We started from a 69-residue minibinder, modelled with its first and fourth helices lying against the bacterial UPF0102 protein E4H15_07600.

The target sequence was: MADARSTGGPSRSANREKGTKGEDLAVACLKKEGYRIIERNYRCRYGEVDIIAMDKKDAVFVEVKGRKSDTFGSPEQAIGPAKQKKISKVALHYLQEEGLGDHNARFDVVAIRFIPQGTRIQLIRNAFDLSV

The starting binder was: ESKIRIILRIRLIMERAMKKGKSTEEAAEEVEKEAKKQGWDPKLAEKLISILRKNKGSVKKTLDDFLDQ

Nothing here was measured in an experiment; structures and binding outcomes alike were computed.

From the binder's first helix, Ile4, Ile7 and Leu8 covered a hydrophobic patch around target Leu92, Leu95 and Leu130. From its fourth, Phe66 met target Val132, Leu67 sat against target Tyr46, Lys89 and Leu92, and Asp68 paired with target Arg45. This was our initial baseline, the best design so far, on which each change was made and judged.

The first round changed Arg9 to Tyr in the first helix, and predicted binding moved neither up nor down. Arginine had only grazed target Gly101, and tyrosine found no lasting partner. Binder Ser2 lost its hydrogen bond to the backbone of target Ala105 at no apparent cost. We kept Arg9.

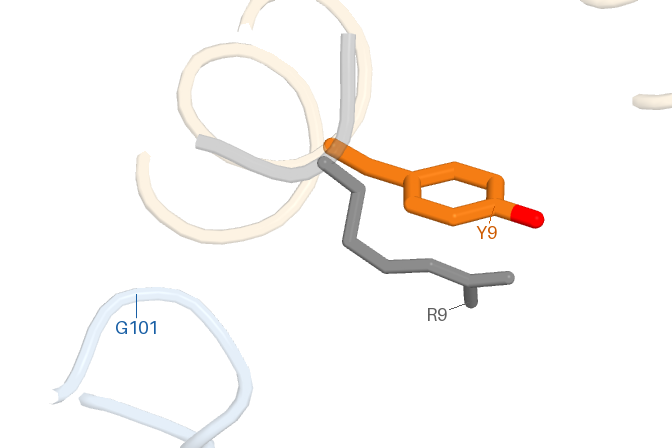
Arg9 to Tyr is shown near target Gly101, with the old side chain gray, the new one orange and the target blue. In every panel, a dashed line is a polar contact in that particular model; only those that persist from model to model count as bonds in the text.

On the same helix, the Arg5 to Asp variant showed far better predicted binding. Arginine had stretched along the target loop from Asp102 to Asn104, hydrogen bonding at both ends. Aspartate stayed against Asn104 and bonded to the backbone of target Ala105, so a short acceptor may suit this strand edge. Among other shifts, binder Lys60 gained a salt bridge to target Glu97, and binder Lys3 a backbone hydrogen bond to target Asp129. This became the baseline.

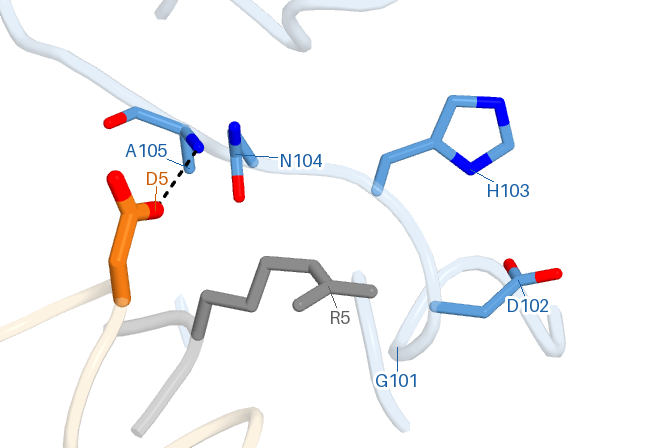
Arg5 to Asp is shown beside target Gly101 through Ala105.

With Asp68 changed to Arg in the fourth helix, computed affinity was far lower than the baseline's. Aspartate had touched and hydrogen bonded to target Tyr46. Arginine gave that up and brought a positive charge close to target Arg45, probably adding repulsion. Asp68 stayed.

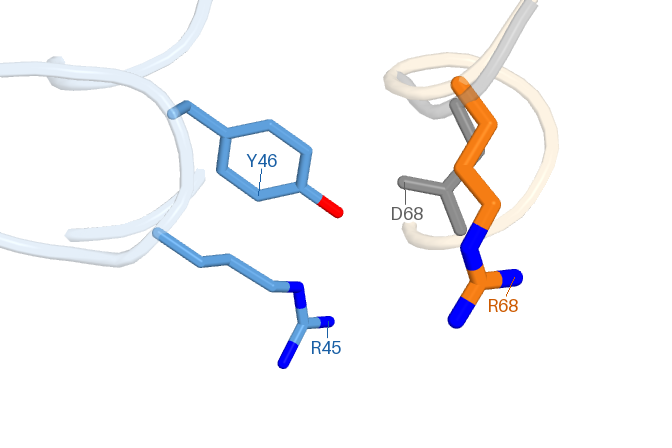
Asp68 to Arg is shown with target Arg45 and Tyr46.

With Phe66 to Arg in place nearby, the binder was predicted to underperform the baseline by a wide margin. The ring had rested on target Val132, a greasy contact that a charged group would presumably replace poorly. The variant could not be placed reliably, and we left it behind.

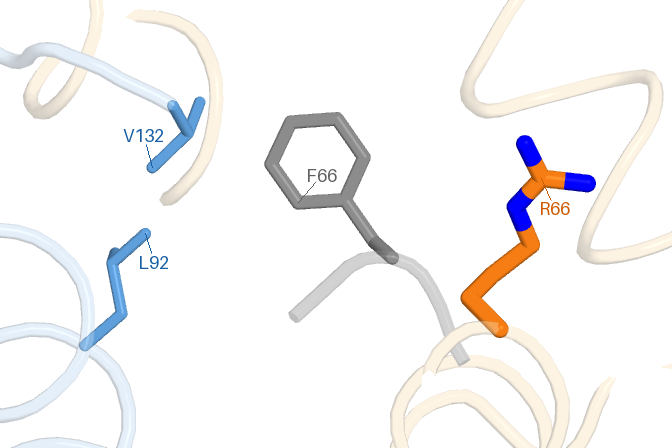
Phe66 to Arg is overlaid on the earlier pose, beside target Leu92 and Val132.

Changing Ile4 to Gln made the modelled binder stick much less tightly. From the first helix, isoleucine had nestled among target Leu92, Ala105, Phe107 and Leu130. No dependable arrangement emerged for the variant, but burying a polar amide among those nonpolar groups would likely be costly. We kept Ile4.

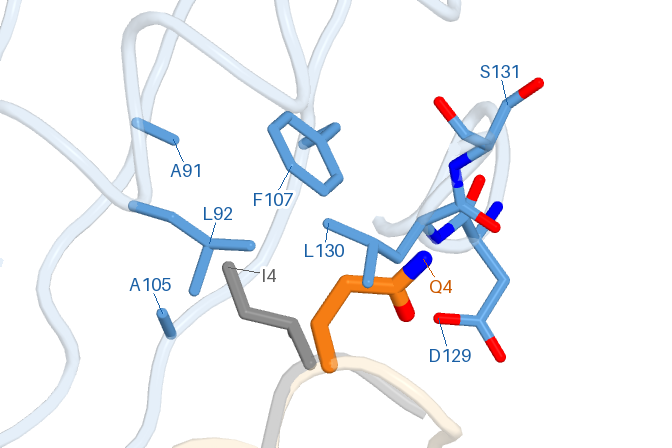
Ile4 to Gln is overlaid on the earlier pose, among target Leu92, Ala105, Phe107 and Leu130.

With Leu8 to Ala, one turn along, the design ranked below the baseline in predicted binding. Leucine had covered target Leu92 and Leu95, whereas alanine met only Gly101. Neighboring contacts shifted both ways, but a methyl group was probably too small for this patch. Leucine stayed in the baseline.

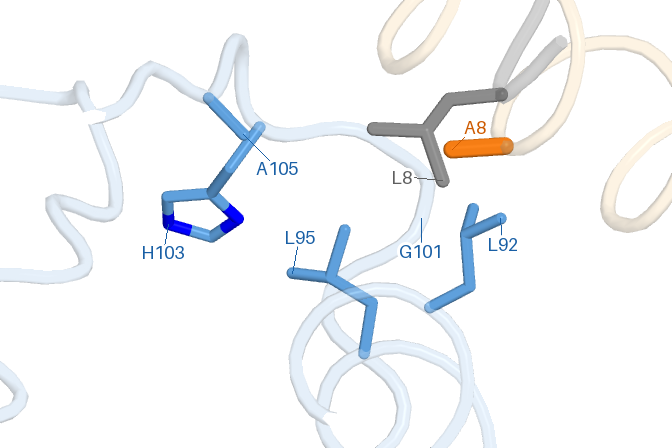
Leu8 to Ala is shown with target Leu92, Leu95 and Gly101.

After Leu67 to Trp, in the fourth helix, modelled binding moved sharply downward. Leucine had fitted against target Tyr46, Lys89, Leu92 and His93, its backbone hydrogen bonding to Lys89. The indole may have been too bulky, although the variant's position was too uncertain to tell. Leucine remained.

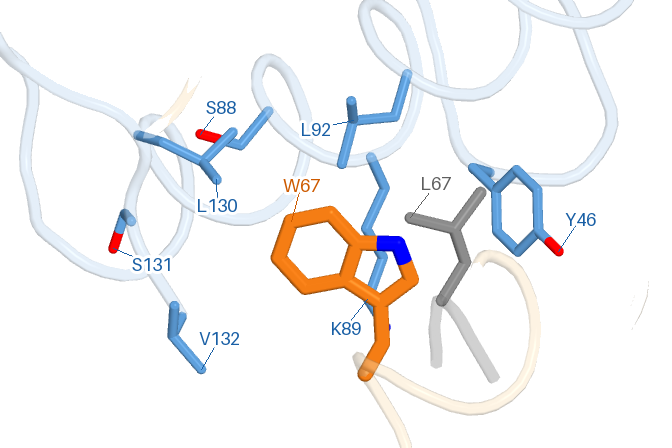
Leu67 to Trp is shown among target Tyr46, Lys89, Leu92 and Val132.

The Lys3 to His variant, altered at the start of the first helix, showed much poorer computed binding. Histidine retained lysine's contact with target Leu130 and its backbone bond to target Asp129, and even added another hydrogen bond to Asp129. These contacts did not explain the drop. We kept lysine.

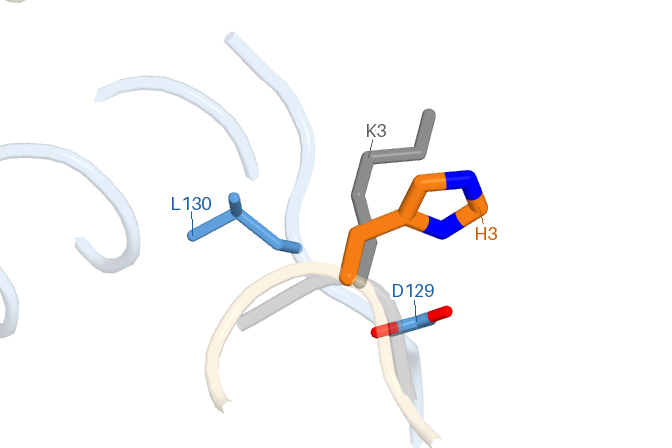
Lys3 to His is shown beside target Asp129 and Leu130.

With Leu67 changed to Glu, predicted affinity was far lower than the baseline's. The model gave no trustworthy placement. Although target Lys89 offered a positive charge, a carboxylate was presumably ill suited to leucine's place against target Tyr46 and Leu92. We set it aside.

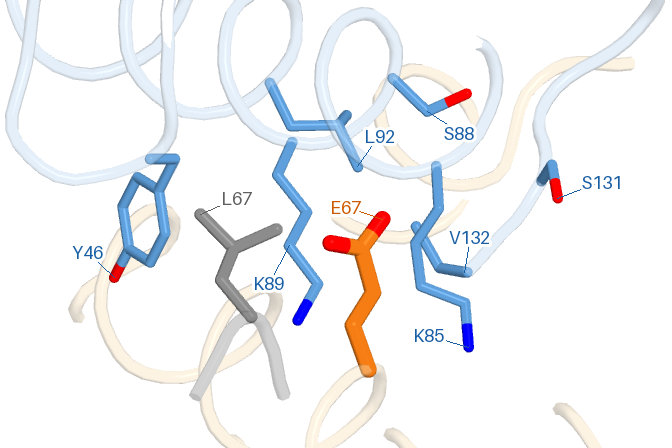
Leu67 to Glu is overlaid on the earlier pose, near target Tyr46, Lys89 and Leu92.

With Lys3 to Ala in place, the binder fell far short of the baseline in the predictions. Alanine still touched target Leu130, but the backbone bond to target Asp129 disappeared. Since histidine had kept that bond and also fared badly, lysine's length or charge may have mattered more. Lys3 stayed.

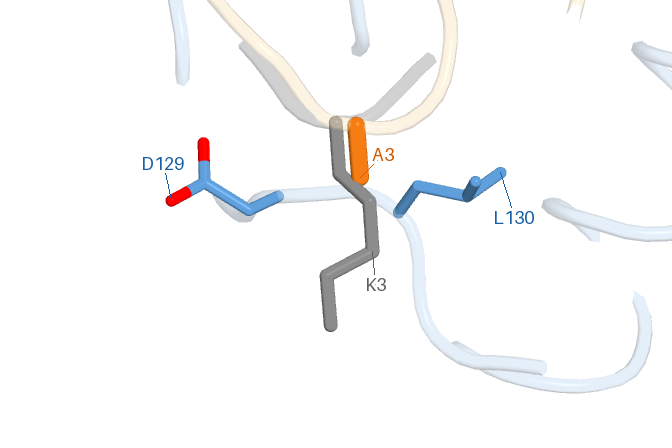
Lys3 to Ala is shown with target Asp129 and Leu130.

Changing Leu67 to Phe made the modelled binder hold on much less tightly. The ring kept target Lys89 and Leu92 but traded Tyr46 and His93 for Ser88 and Val132, while binder Asp68 also lost its hold on Tyr46. This site seemed to need leucine's shape as well as its hydrophobicity, and we retained it.

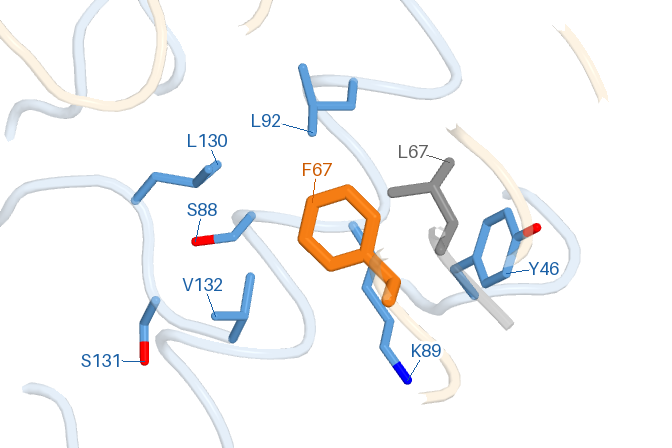
Leu67 to Phe is shown among target Tyr46, Ser88, Lys89, Leu92 and Val132.

With Leu8 to Met, the design ranked above the baseline in computed binding. Methionine preserved the contacts with target Leu92 and Leu95 and also reached Gly101, while binder Ile4 regained Leu95. A long, flexible nonpolar chain could apparently span a surface that alanine only partly covered. This became the baseline.

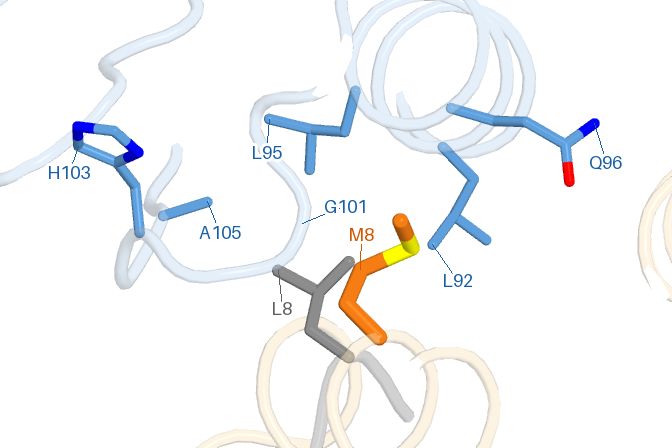
Leu8 to Met is shown with target Leu92, Leu95, Gln96 and Gly101.

After Arg11 to Leu, further along the first helix, predicted binding moved upward. Arginine had leaned on and hydrogen bonded to target Gln96, which leucine hardly reached. The benefit may have been indirect: although some other contacts went, binder Met8 gained target Gln96, binder Leu12 met target Asp102, and binder Leu63 met target Leu92. We carried Leu11 forward.

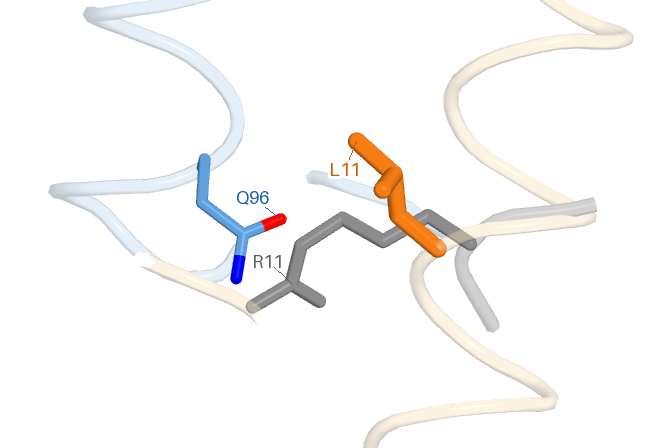
Arg11 to Leu is shown beside target Gln96.

On the same helix, the Ile7 to Met variant showed essentially unchanged predicted binding. Methionine kept isoleucine's contact with target Leu92 and added Leu130, but binder Ile4 and Met8 each lost a contact, so the effects perhaps cancelled. We kept Ile7.

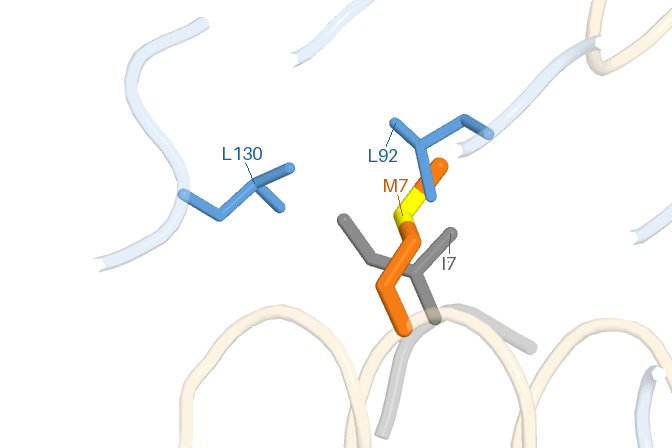
Ile7 to Met is shown with target Leu92 and Leu130.

With Asp5 changed to Gly, computed affinity was lower than the baseline's. The contact with target Asn104 and the bond to the backbone of Ala105 both vanished, supporting the idea that a short acceptor helped here. Glycine may also have loosened the helix. Asp5 stayed.

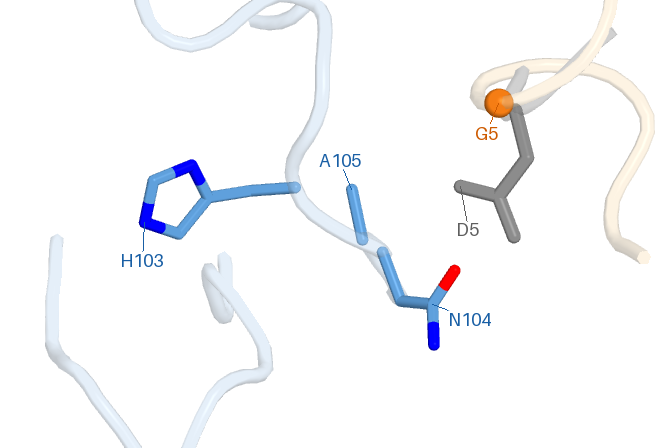
Asp5 to Gly is shown beside target His103, Asn104 and Ala105.

With Glu15 to Gln in the first helix, the binder was predicted to match the baseline. Glutamate had merely brushed target Gln96, and glutamine hydrogen bonded to it. Such a bond may gain little over bonding to water. We kept Glu15.

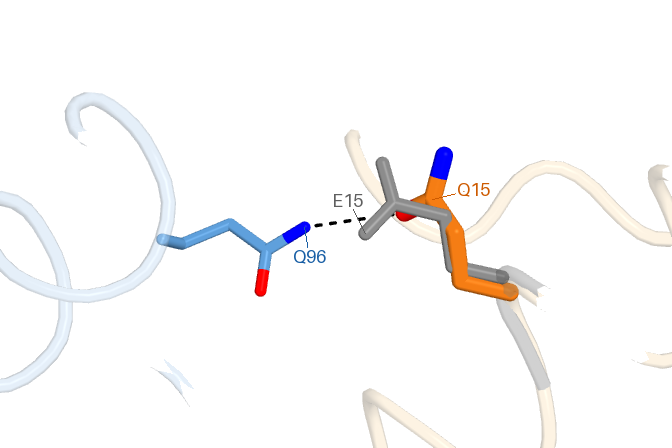
Glu15 to Gln is shown near target Gln96.

Changing Leu63 to Met, in the fourth helix, left the modelled binder sticking about as before. Both side chains lay against target Leu92 and Gln96, apparently doing the same job, although binder Leu67 regained target His93. The baseline stood.

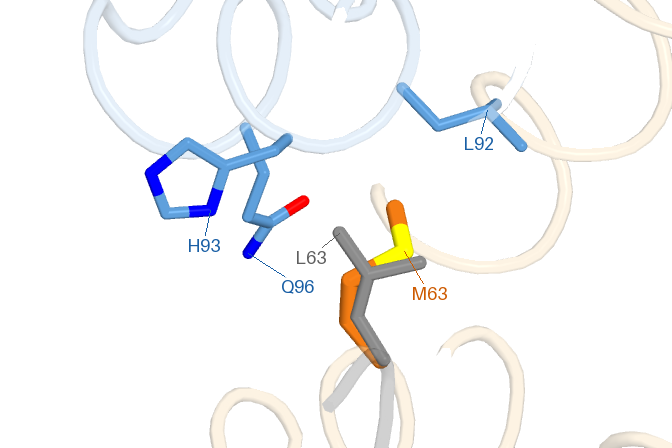
Leu63 to Met is shown with target Leu92, His93 and Gln96.

With Val59 to Ala, a turn earlier, the design ranked alongside the baseline in predicted binding. Both residues only skimmed target Gln96, so there was probably little to lose. Valine remained.

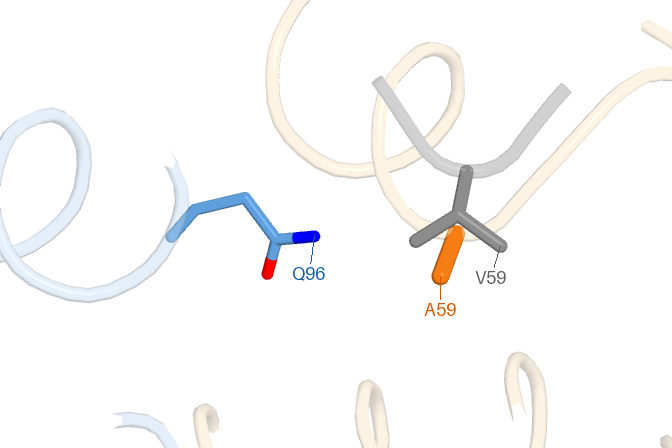
Val59 to Ala is shown near target Gln96.

After Ser2 to Ala, in the loop before the first helix, computed binding moved neither up nor down. Serine by then scarcely reached target Ala105, and alanine had no persistent partner, suggesting the hydroxyl contributed little. We kept Ser2.

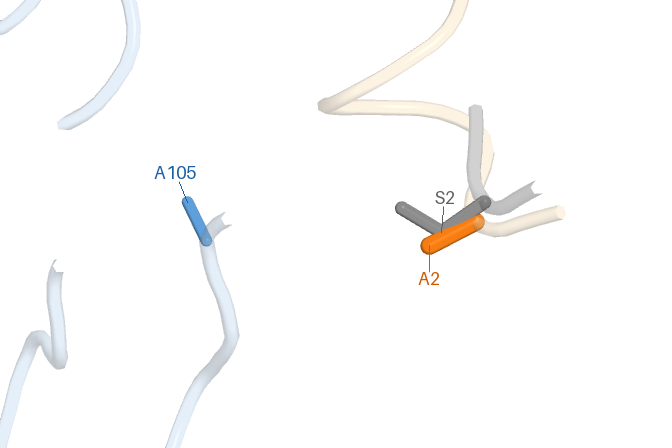
Ser2 to Ala is shown beside target Ala105.

The best design overall carried Arg5 to Asp, Leu8 to Met and Arg11 to Leu. Its interface was confidently modelled, and its predicted binding was far better than the starting design's.

Its sequence was: ESKIDIIMRILLIMERAMKKGKSTEEAAEEVEKEAKKQGWDPKLAEKLISILRKNKGSVKKTLDDFLDQ

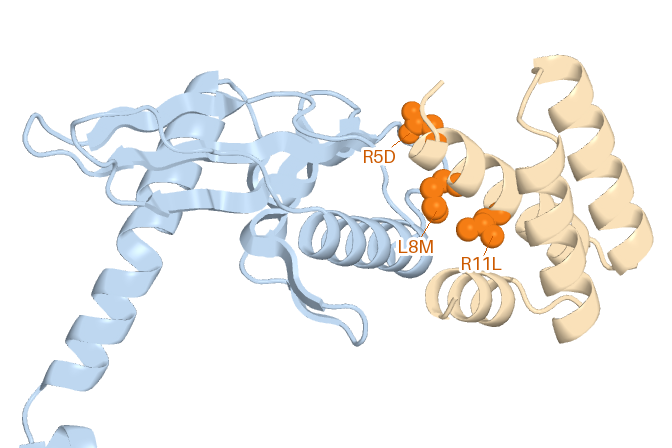
The whole final complex is shown with the target pale blue, the binder pale orange and the side chains that differ from the start as orange spheres.

What the predictions favored against this target was a well-fitted hydrophobic center with polar partners at its edges. On the binder's first helix, that meant isoleucine at position 4 and a long nonpolar chain such as methionine at 8, covering the patch around target Leu92 and Leu95. On the fourth, it meant phenylalanine at 66 against target Val132 and leucine at 67 against target Tyr46, Lys89 and Leu92. Around these, they favored lysine at 3, aspartate at 5 for the backbone of target Ala105, leucine over arginine at 11, and an acid at 68 facing target Arg45 and Tyr46.

Binder positions 2, 7, 9, 15, 59 and 63 each tolerated the one alternative tried. The predictions argued against polar or charged groups in the hydrophobic center, aromatic bulk at 67, a positive charge facing target Arg45, and trimming the side chains at 3, 5 or 8.